The starting design was a 94-residue helical minibinder that lay against a bacterial nucleotidyltransferase domain-containing protein, mainly through its second and fifth helices. All structures were computed, and every effect on binding described here came from a calculation on the modelled interface, not from an experiment.

Target sequence: MQAVAAVTDDQLEAITKAIRCASDPVGVVLFGSQVSGRVDRDSDIDLLIVEQEPFSRHRSRRKRIADIRRRLPKIGIPYDVLLYATEEVDRWRDARNHVIARALREGRVLYGEGA

Starting binder sequence: SELVRLVDRLVDSDDPDERRRLFDRIQGILARDSRAVIRFVRRARRLARSRRGRRLVRRAARLVQRVEADPGDEEAWAELHFLAFRALHALAAQ

Here is the predicted structure of the unmutated complex.
Amino acid sequence: MQAVAAVTDDQLEAITKAIRCASDPVGVVLFGSQVSGRVDRDSDIDLLIVEQEPFSRHRSRRKRIADIRRRLPKIGIPYDVLLYATEEVDRWRDARNHVIARALREGRVLYGEGA
Amino acid sequence: SELVRLVDRLVDSDDPDERRRLFDRIQGILARDSRAVIRFVRRARRLARSRRGRRLVRRAARLVQRVEADPGDEEAWAELHFLAFRALHALAAQ
């Protein structure tokens, strides 16, 4: 039986393709409840997306997230998009309490470079 | 407090460079100071406008109650940090 909040492999493939069309990611990592299997009706699709280019006055995190979200398939499960640059991943990947470190440790790589 | 001012500023700023600096500074504080995570969640609860952001903050607030009742609950702390960073992203996106 498929729970309302559980994502399928076909949906993950579509999500990955949409992200790759919206950007040129270094990596896409699924994490959180969809990986742990503790999915309930409040579960999100938690995505860590890594892009090479640092954020600046010409490349805002907010606008990039909005662009990516606009391209994601509408599948009835809310998305939680965490967007970081490679320099931020390098800075925080070993910080035990940082979400980047947790996602790389516990996540499932959907595309590119992960843990 | 300094954290509260930074978070208010992040939500109000339209300057991408300022938003980047505020985001970096806030995430550094959250990574290093567990009590700051509690203050962040309480402030974010007042600031979140998106459906996703409000849901994340409500979940985080429930974990705040757990860690205040049992400060040694390492699993609850880990999940609280996790939700706090996700909430930060939601605020940064609004």

Binder helix 2 ran from a basic patch of the target (R57, R61, R62) to its aromatic residues Y84, W92 and H98. Helix 5 covered target F31, L82 and V99 and reached an acidic cluster (D44, D46, D80), which helix 4 also approached. Each round mutated the best binder so far, called the reference, which was initially the starting design.

Round 1 combined Q27M and R55F. In helix 2, Q27 had rested against target W92 and hydrogen-bonded to H98; in helix 4, R55 had paired with target D44 and touched P78. For this variant, predicted affinity declined sharply. The methionine contacted target Y84 and H98, and the phenylalanine D42. Losing a hydrogen bond and a salt bridge probably hurt, although the two effects could not be separated.

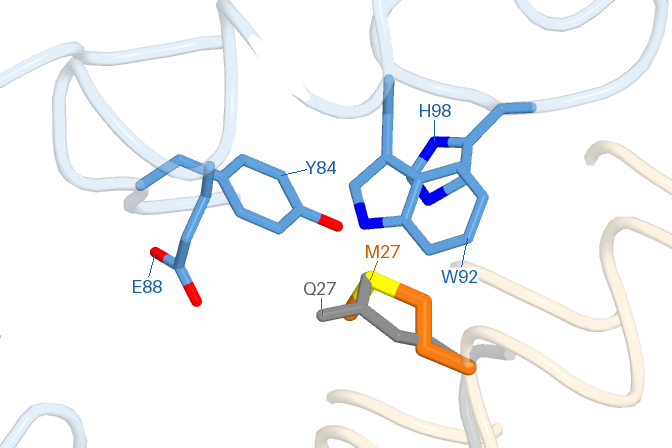
Q27M beside target Y84, W92 and H98, with the old side chain gray, the new one orange and target residues blue. In every panel, a dashed line is a polar contact in that particular model; the text goes by what most predictions agree on, which may be fewer bonds.

Round 2 introduced F82R in helix 5, where the phenylalanine had lain against target F31, G32, V99 and R102. With this mutation in the binder, modelled affinity held. The arginine still touched target F31 and G32 and formed a salt bridge with D46, which may have offset the lost packing.

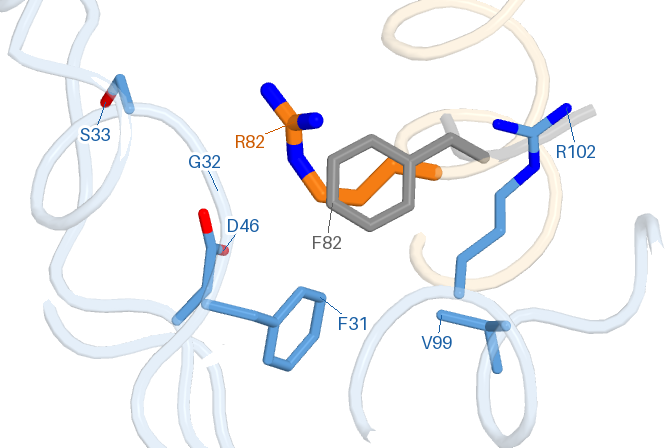
F82R among target F31, G32, D46, V99 and R102.

Round 3 paired F23I with F85L. F23, in helix 2, had contacted target R61 and Y84, and F85, in helix 5, target H98 and V99. The variant lost much of its predicted affinity. Leucine kept the same partners, whereas isoleucine only grazed target R61. This suggested a need for the larger ring at position 23, but neither mutation was tested alone.

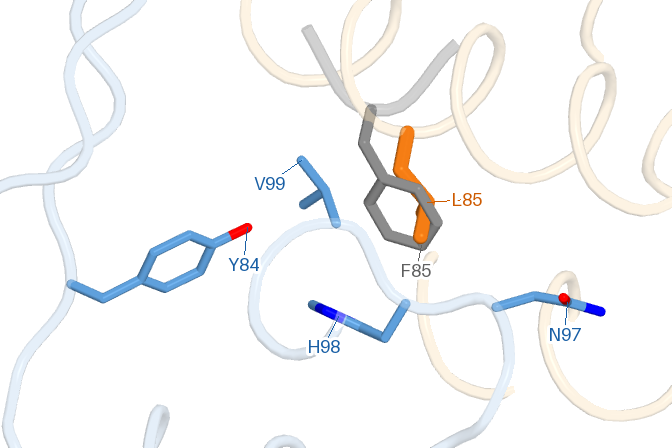
F85L near target Y84, H98 and V99.

Round 4 placed F85D and H89D in helix 5. F85 had covered target H98 and V99, while H89 had touched target L82 and Y84 and hydrogen-bonded to the L83 backbone. Taken together, the mutations appeared to disfavor computed binding strongly. The binder could not be placed reliably, so new contacts were unknown. Burying carboxylates against this largely nonpolar surface was plausibly costly.

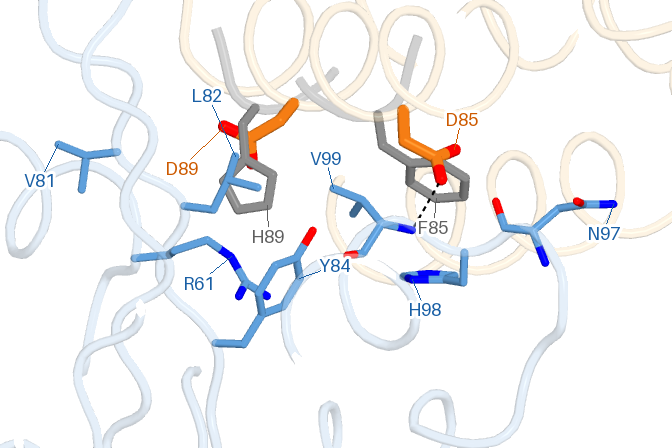
H89D and F85D with target L82, Y84, H98 and V99.

Round 5 evaluated R86N with H89V. In helix 5, R86 had formed salt bridges with target D44, D46 and D80, and H89 had bonded to the target backbone at L83. This binder was predicted to bind far more weakly than the reference. No dependable binding geometry emerged. Asparagine lacks the charge that suited the acidic cluster, and the valine side chain cannot hydrogen-bond, so either could have contributed.

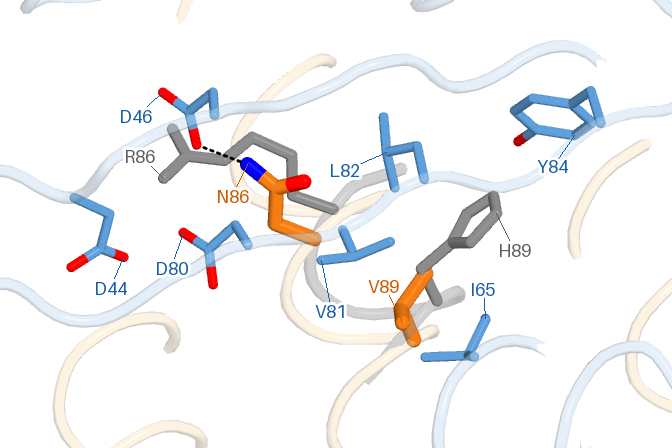
R86N and H89V with target D44, D46, D80, L82 and Y84.

Round 6 combined F82N and H89D, replacing the rings that had met target F31 and V99, and target L82 and Y84, respectively. Computed affinity for the variant declined steeply. Its position on the target was uncertain, leaving the loss of ring packing at both sites as a tentative explanation.

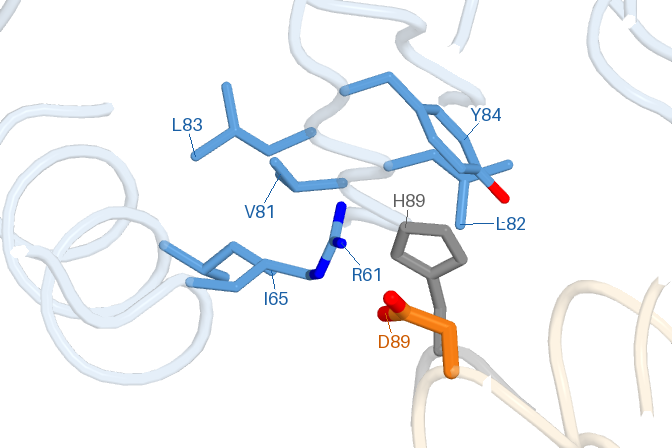
H89D near target L82, L83 and Y84.

Round 7 introduced D17S and F82D. D17, early in helix 2, had hydrogen-bonded to the backbone of target R57, and F82 had occupied the patch around target F31 and V99. With both mutations in place, predicted affinity fell. Serine scarcely reached target R57, the new aspartate touched only target R102, and binder E79 lost its salt bridge to that arginine. Reduced contact at either site could account for the decline.

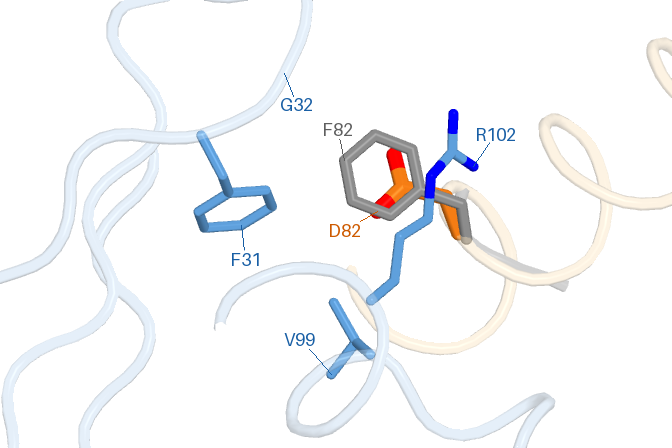
F82D beside target F31, G32, V99 and R102.

Round 8 tested H89R alone, replacing the histidine that had fitted against target L82, L83 and Y84. The variant suffered a large loss of modelled affinity. Arginine retained only the contact with target L82. Binder R59 gained contacts with target D42 and D44, but binder P16 and D17 lost theirs with target R57. The long, charged side chain probably fitted poorly and shifted the binder.

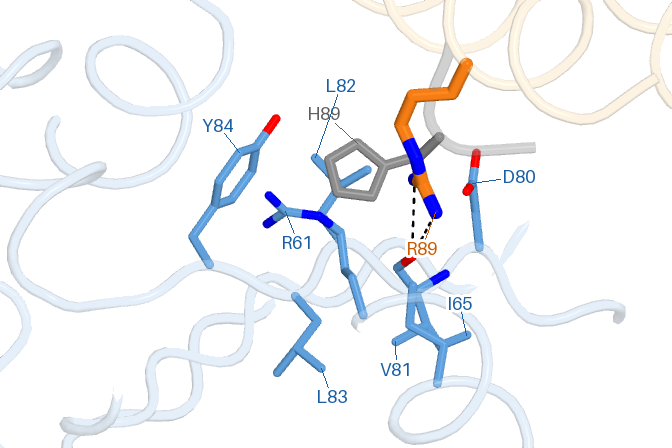
H89R among target R61, L82, L83 and Y84.

Round 9 paired D14K with G28L. D14, in the loop before helix 2, had formed a salt bridge with target R62, and G28 had just brushed target W92. Together the mutations appeared neutral for predicted binding. Lysine found no stable partner, while leucine settled against target W92. A loss and a gain may have cancelled, or both may have been small.

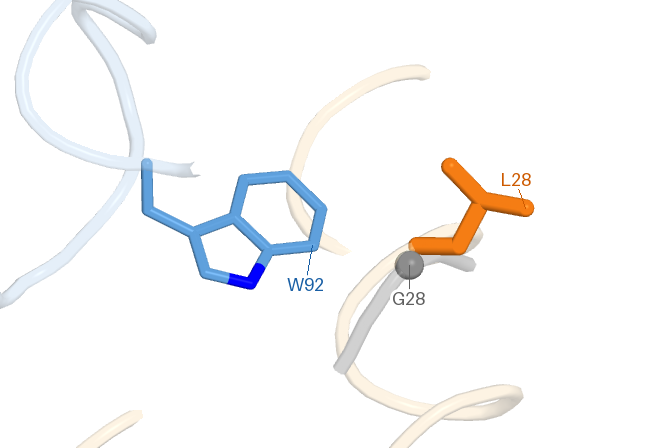
G28L beside target W92.

Round 10 evaluated Q27A, shortening the side chain that had touched target W92 and hydrogen-bonded to H98. This binder was computed to bind much more weakly than the reference. Alanine made only marginal contact with target H98, suggesting that position 27 needed the reach of glutamine, its hydrogen bonding, or both.

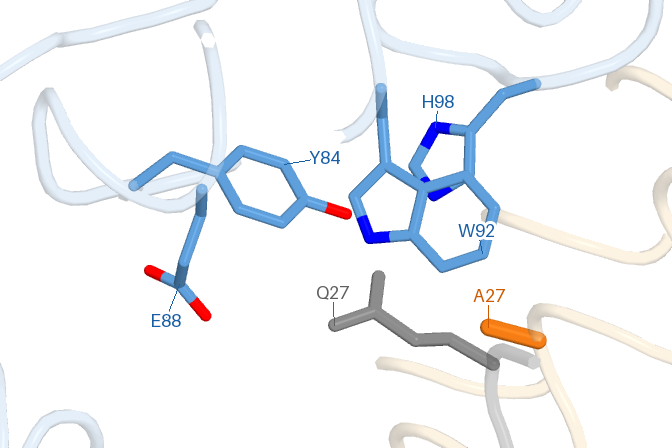
Q27A near target Y84, W92 and H98.

Round 11 combined A78S and F82W in helix 5. The A78 backbone had hydrogen-bonded to target R102, and F82 had contacted target F31, G32, V99 and R102. For this variant, predicted affinity declined. Serine hardly engaged target R102, and tryptophan kept the old partners except G32. The larger ring may have disturbed the local fit, though the serine could also have been responsible.

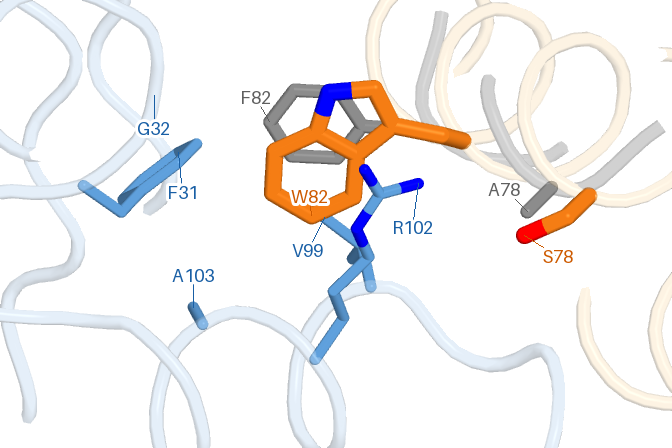
F82W and A78S with target F31, G32, V99 and R102.

Round 12 introduced D14E, lengthening the loop residue that had paired with target R62. When glutamate was put into the binder, computed affinity held. The salt bridge persisted, suggesting that this site could accommodate either acidic side chain.

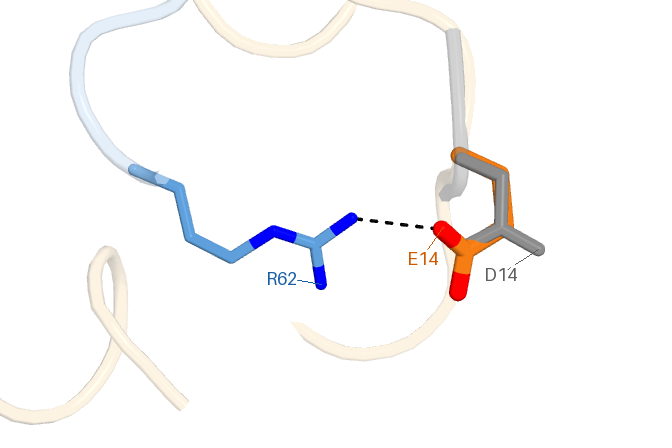
D14E beside target R62.

Round 13 tested F85M, where the ring had lain over target H98 and V99. The variant kept its predicted affinity. Methionine contacted the same residues, so a flexible hydrophobic side chain appeared able to stand in for the aromatic one.

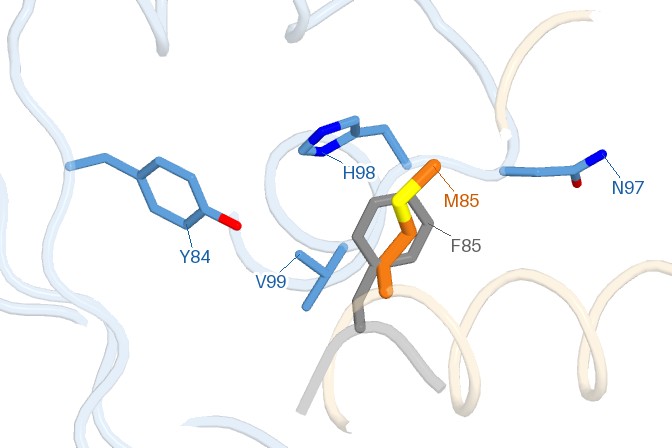
F85M near target N97, H98 and V99.

Round 14 made R32K in helix 2, where arginine had only skimmed target W92. Taken on its own, the mutation appeared binding-neutral in the model. Lysine made no lasting contact with the target, consistent with a position at the margin of the interface.

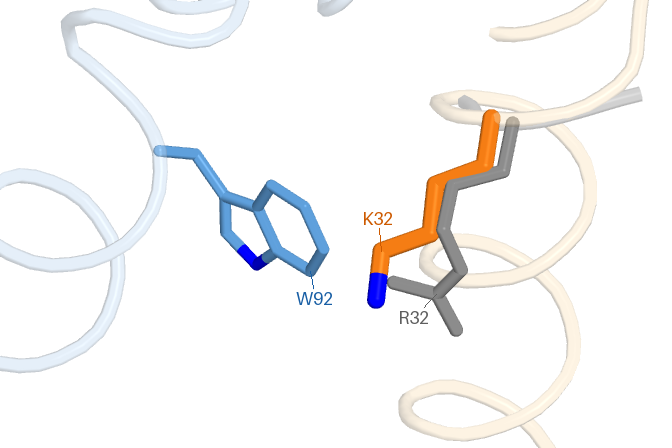
R32K with target W92.

Round 15 evaluated Q27H with H81Y. Q27 had engaged target W92 and H98, and H81, in helix 5, had leaned on target N97. This binder was predicted to bind about as strongly as the reference. The new histidine touched target W92 and H98 and hydrogen-bonded to Y84, while tyrosine stayed against target N97. Unlike alanine or methionine, histidine at position 27 offered both packing and a hydrogen bond, which may explain its tolerance.

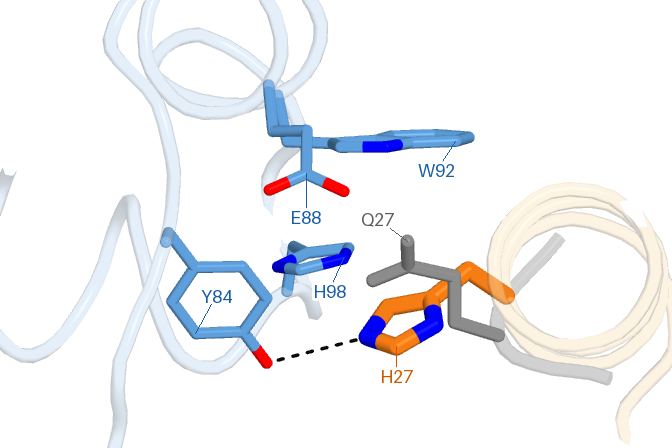
Q27H among target Y84, W92 and H98.

Round 16 introduced P16D near the start of helix 2, where proline had rested against target R57 and S60. For this variant, predicted affinity improved, and it became the reference. The aspartate hydrogen-bonded to target S60 and formed salt bridges with R62 and K63. A negative charge facing this basic patch probably outweighed the loss of the hydrogen bond between binder D17 and the target backbone.

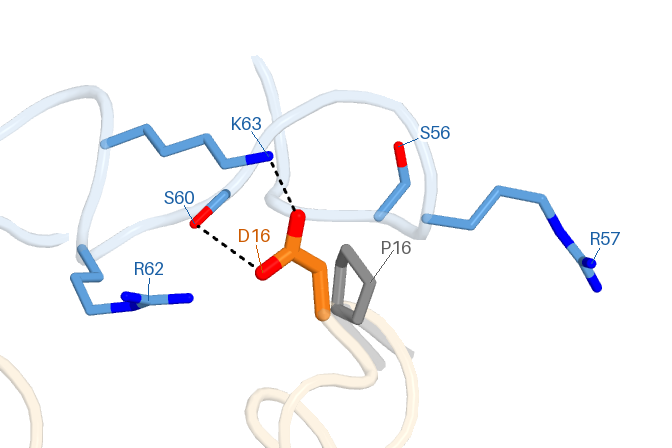
P16D beside target R57, S60, R62 and K63.

Round 17 added R52L and A92T to the P16D reference. There, R52 in helix 4 had formed a salt bridge with target D80 but also lay near the positive charge of target R69; A92 had made slight contact with target R62. With the two mutations, modelled affinity rose, and both were carried forward. Leucine remained against target D80, threonine only grazed target R61 and R62, and binder H89 gained contacts with target I65 and the L83 backbone. Relief of charge repulsion was a plausible cause, although neither mutation was isolated.

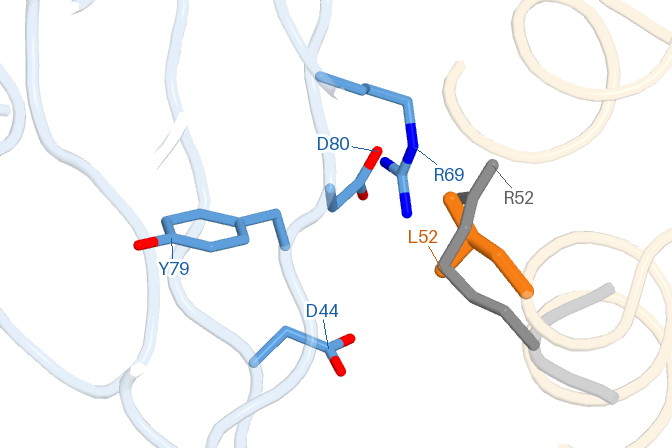
R52L near target D44, R69 and D80.

Round 18 added A31V and H89N. In helix 2, A31 had touched target W92, while H89 had contacted target I65, L82 and Y84 and bonded to the L83 backbone. The variant gained predicted affinity and became the reference. Valine spread across target W92, A95 and H98, and its backbone hydrogen-bonded to N97. Asparagine stayed against target L82 and Y84 and hydrogen-bonded to the latter, although binder D16 lost its salt bridge to target R62. Broader packing at position 31 may have helped, and asparagine, unlike aspartate, valine or arginine, kept position 89 both neutral and polar. Their separate contributions remained unknown.

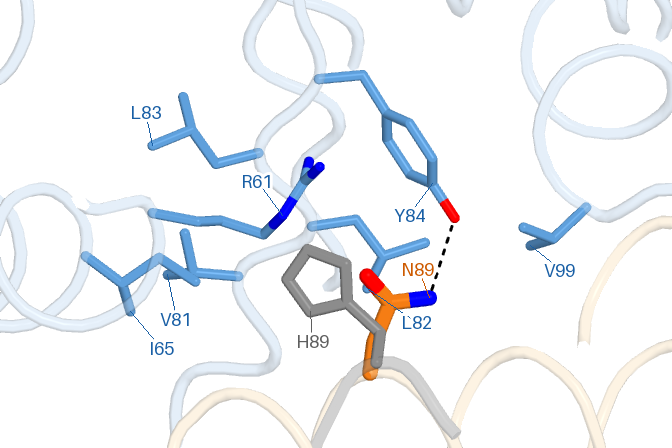
H89N among target I65, L82, L83 and Y84.

The best design overall carried P16D, A31V, R52L, H89N and A92T. It was predicted to bind far better than the starting design, and its interface was modelled with confidence.

Final binder sequence: SELVRLVDRLVDSDDDDERRRLFDRIQGILVRDSRAVIRFVRRARRLARSRLGRRLVRRAARLVQRVEADPGDEEAWAELHFLAFRALNALTAQ

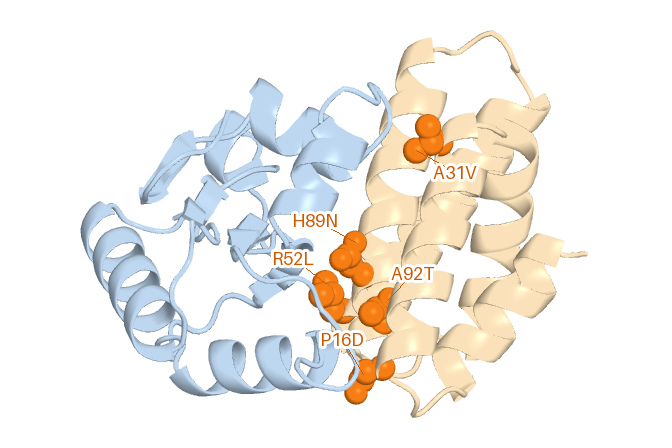
The whole final complex, with the target pale blue, the binder pale orange and side chains that differ from the start shown as orange spheres.

The predictions favored a binder whose helices 2 and 5 combined packing with hydrogen bonds around target Y84, W92 and H98. The clearest requirements were at binder positions 27 (glutamine or histidine) and 89 (histidine or asparagine), where Q27A and H89R were each very costly alone. Around them, the favored designs had phenylalanine at 23, phenylalanine or methionine at 85 and, in the best design, valine at 31. Position 82 accepted phenylalanine, or an arginine able to reach target D46.

The predictions also favored matching the target's charged patches, with acidic binder residues near target R57, S60 and R62, most clearly aspartate at 16, and with binder R55 and R86 facing the acidic cluster. On the less direct evidence of paired mutations, they favored an uncharged residue at 52, near target R69, and argued against shrinking binder F23, removing the charge at 55 or 86, enlarging position 82 to tryptophan, or placing aspartate at 82, 85 or 89.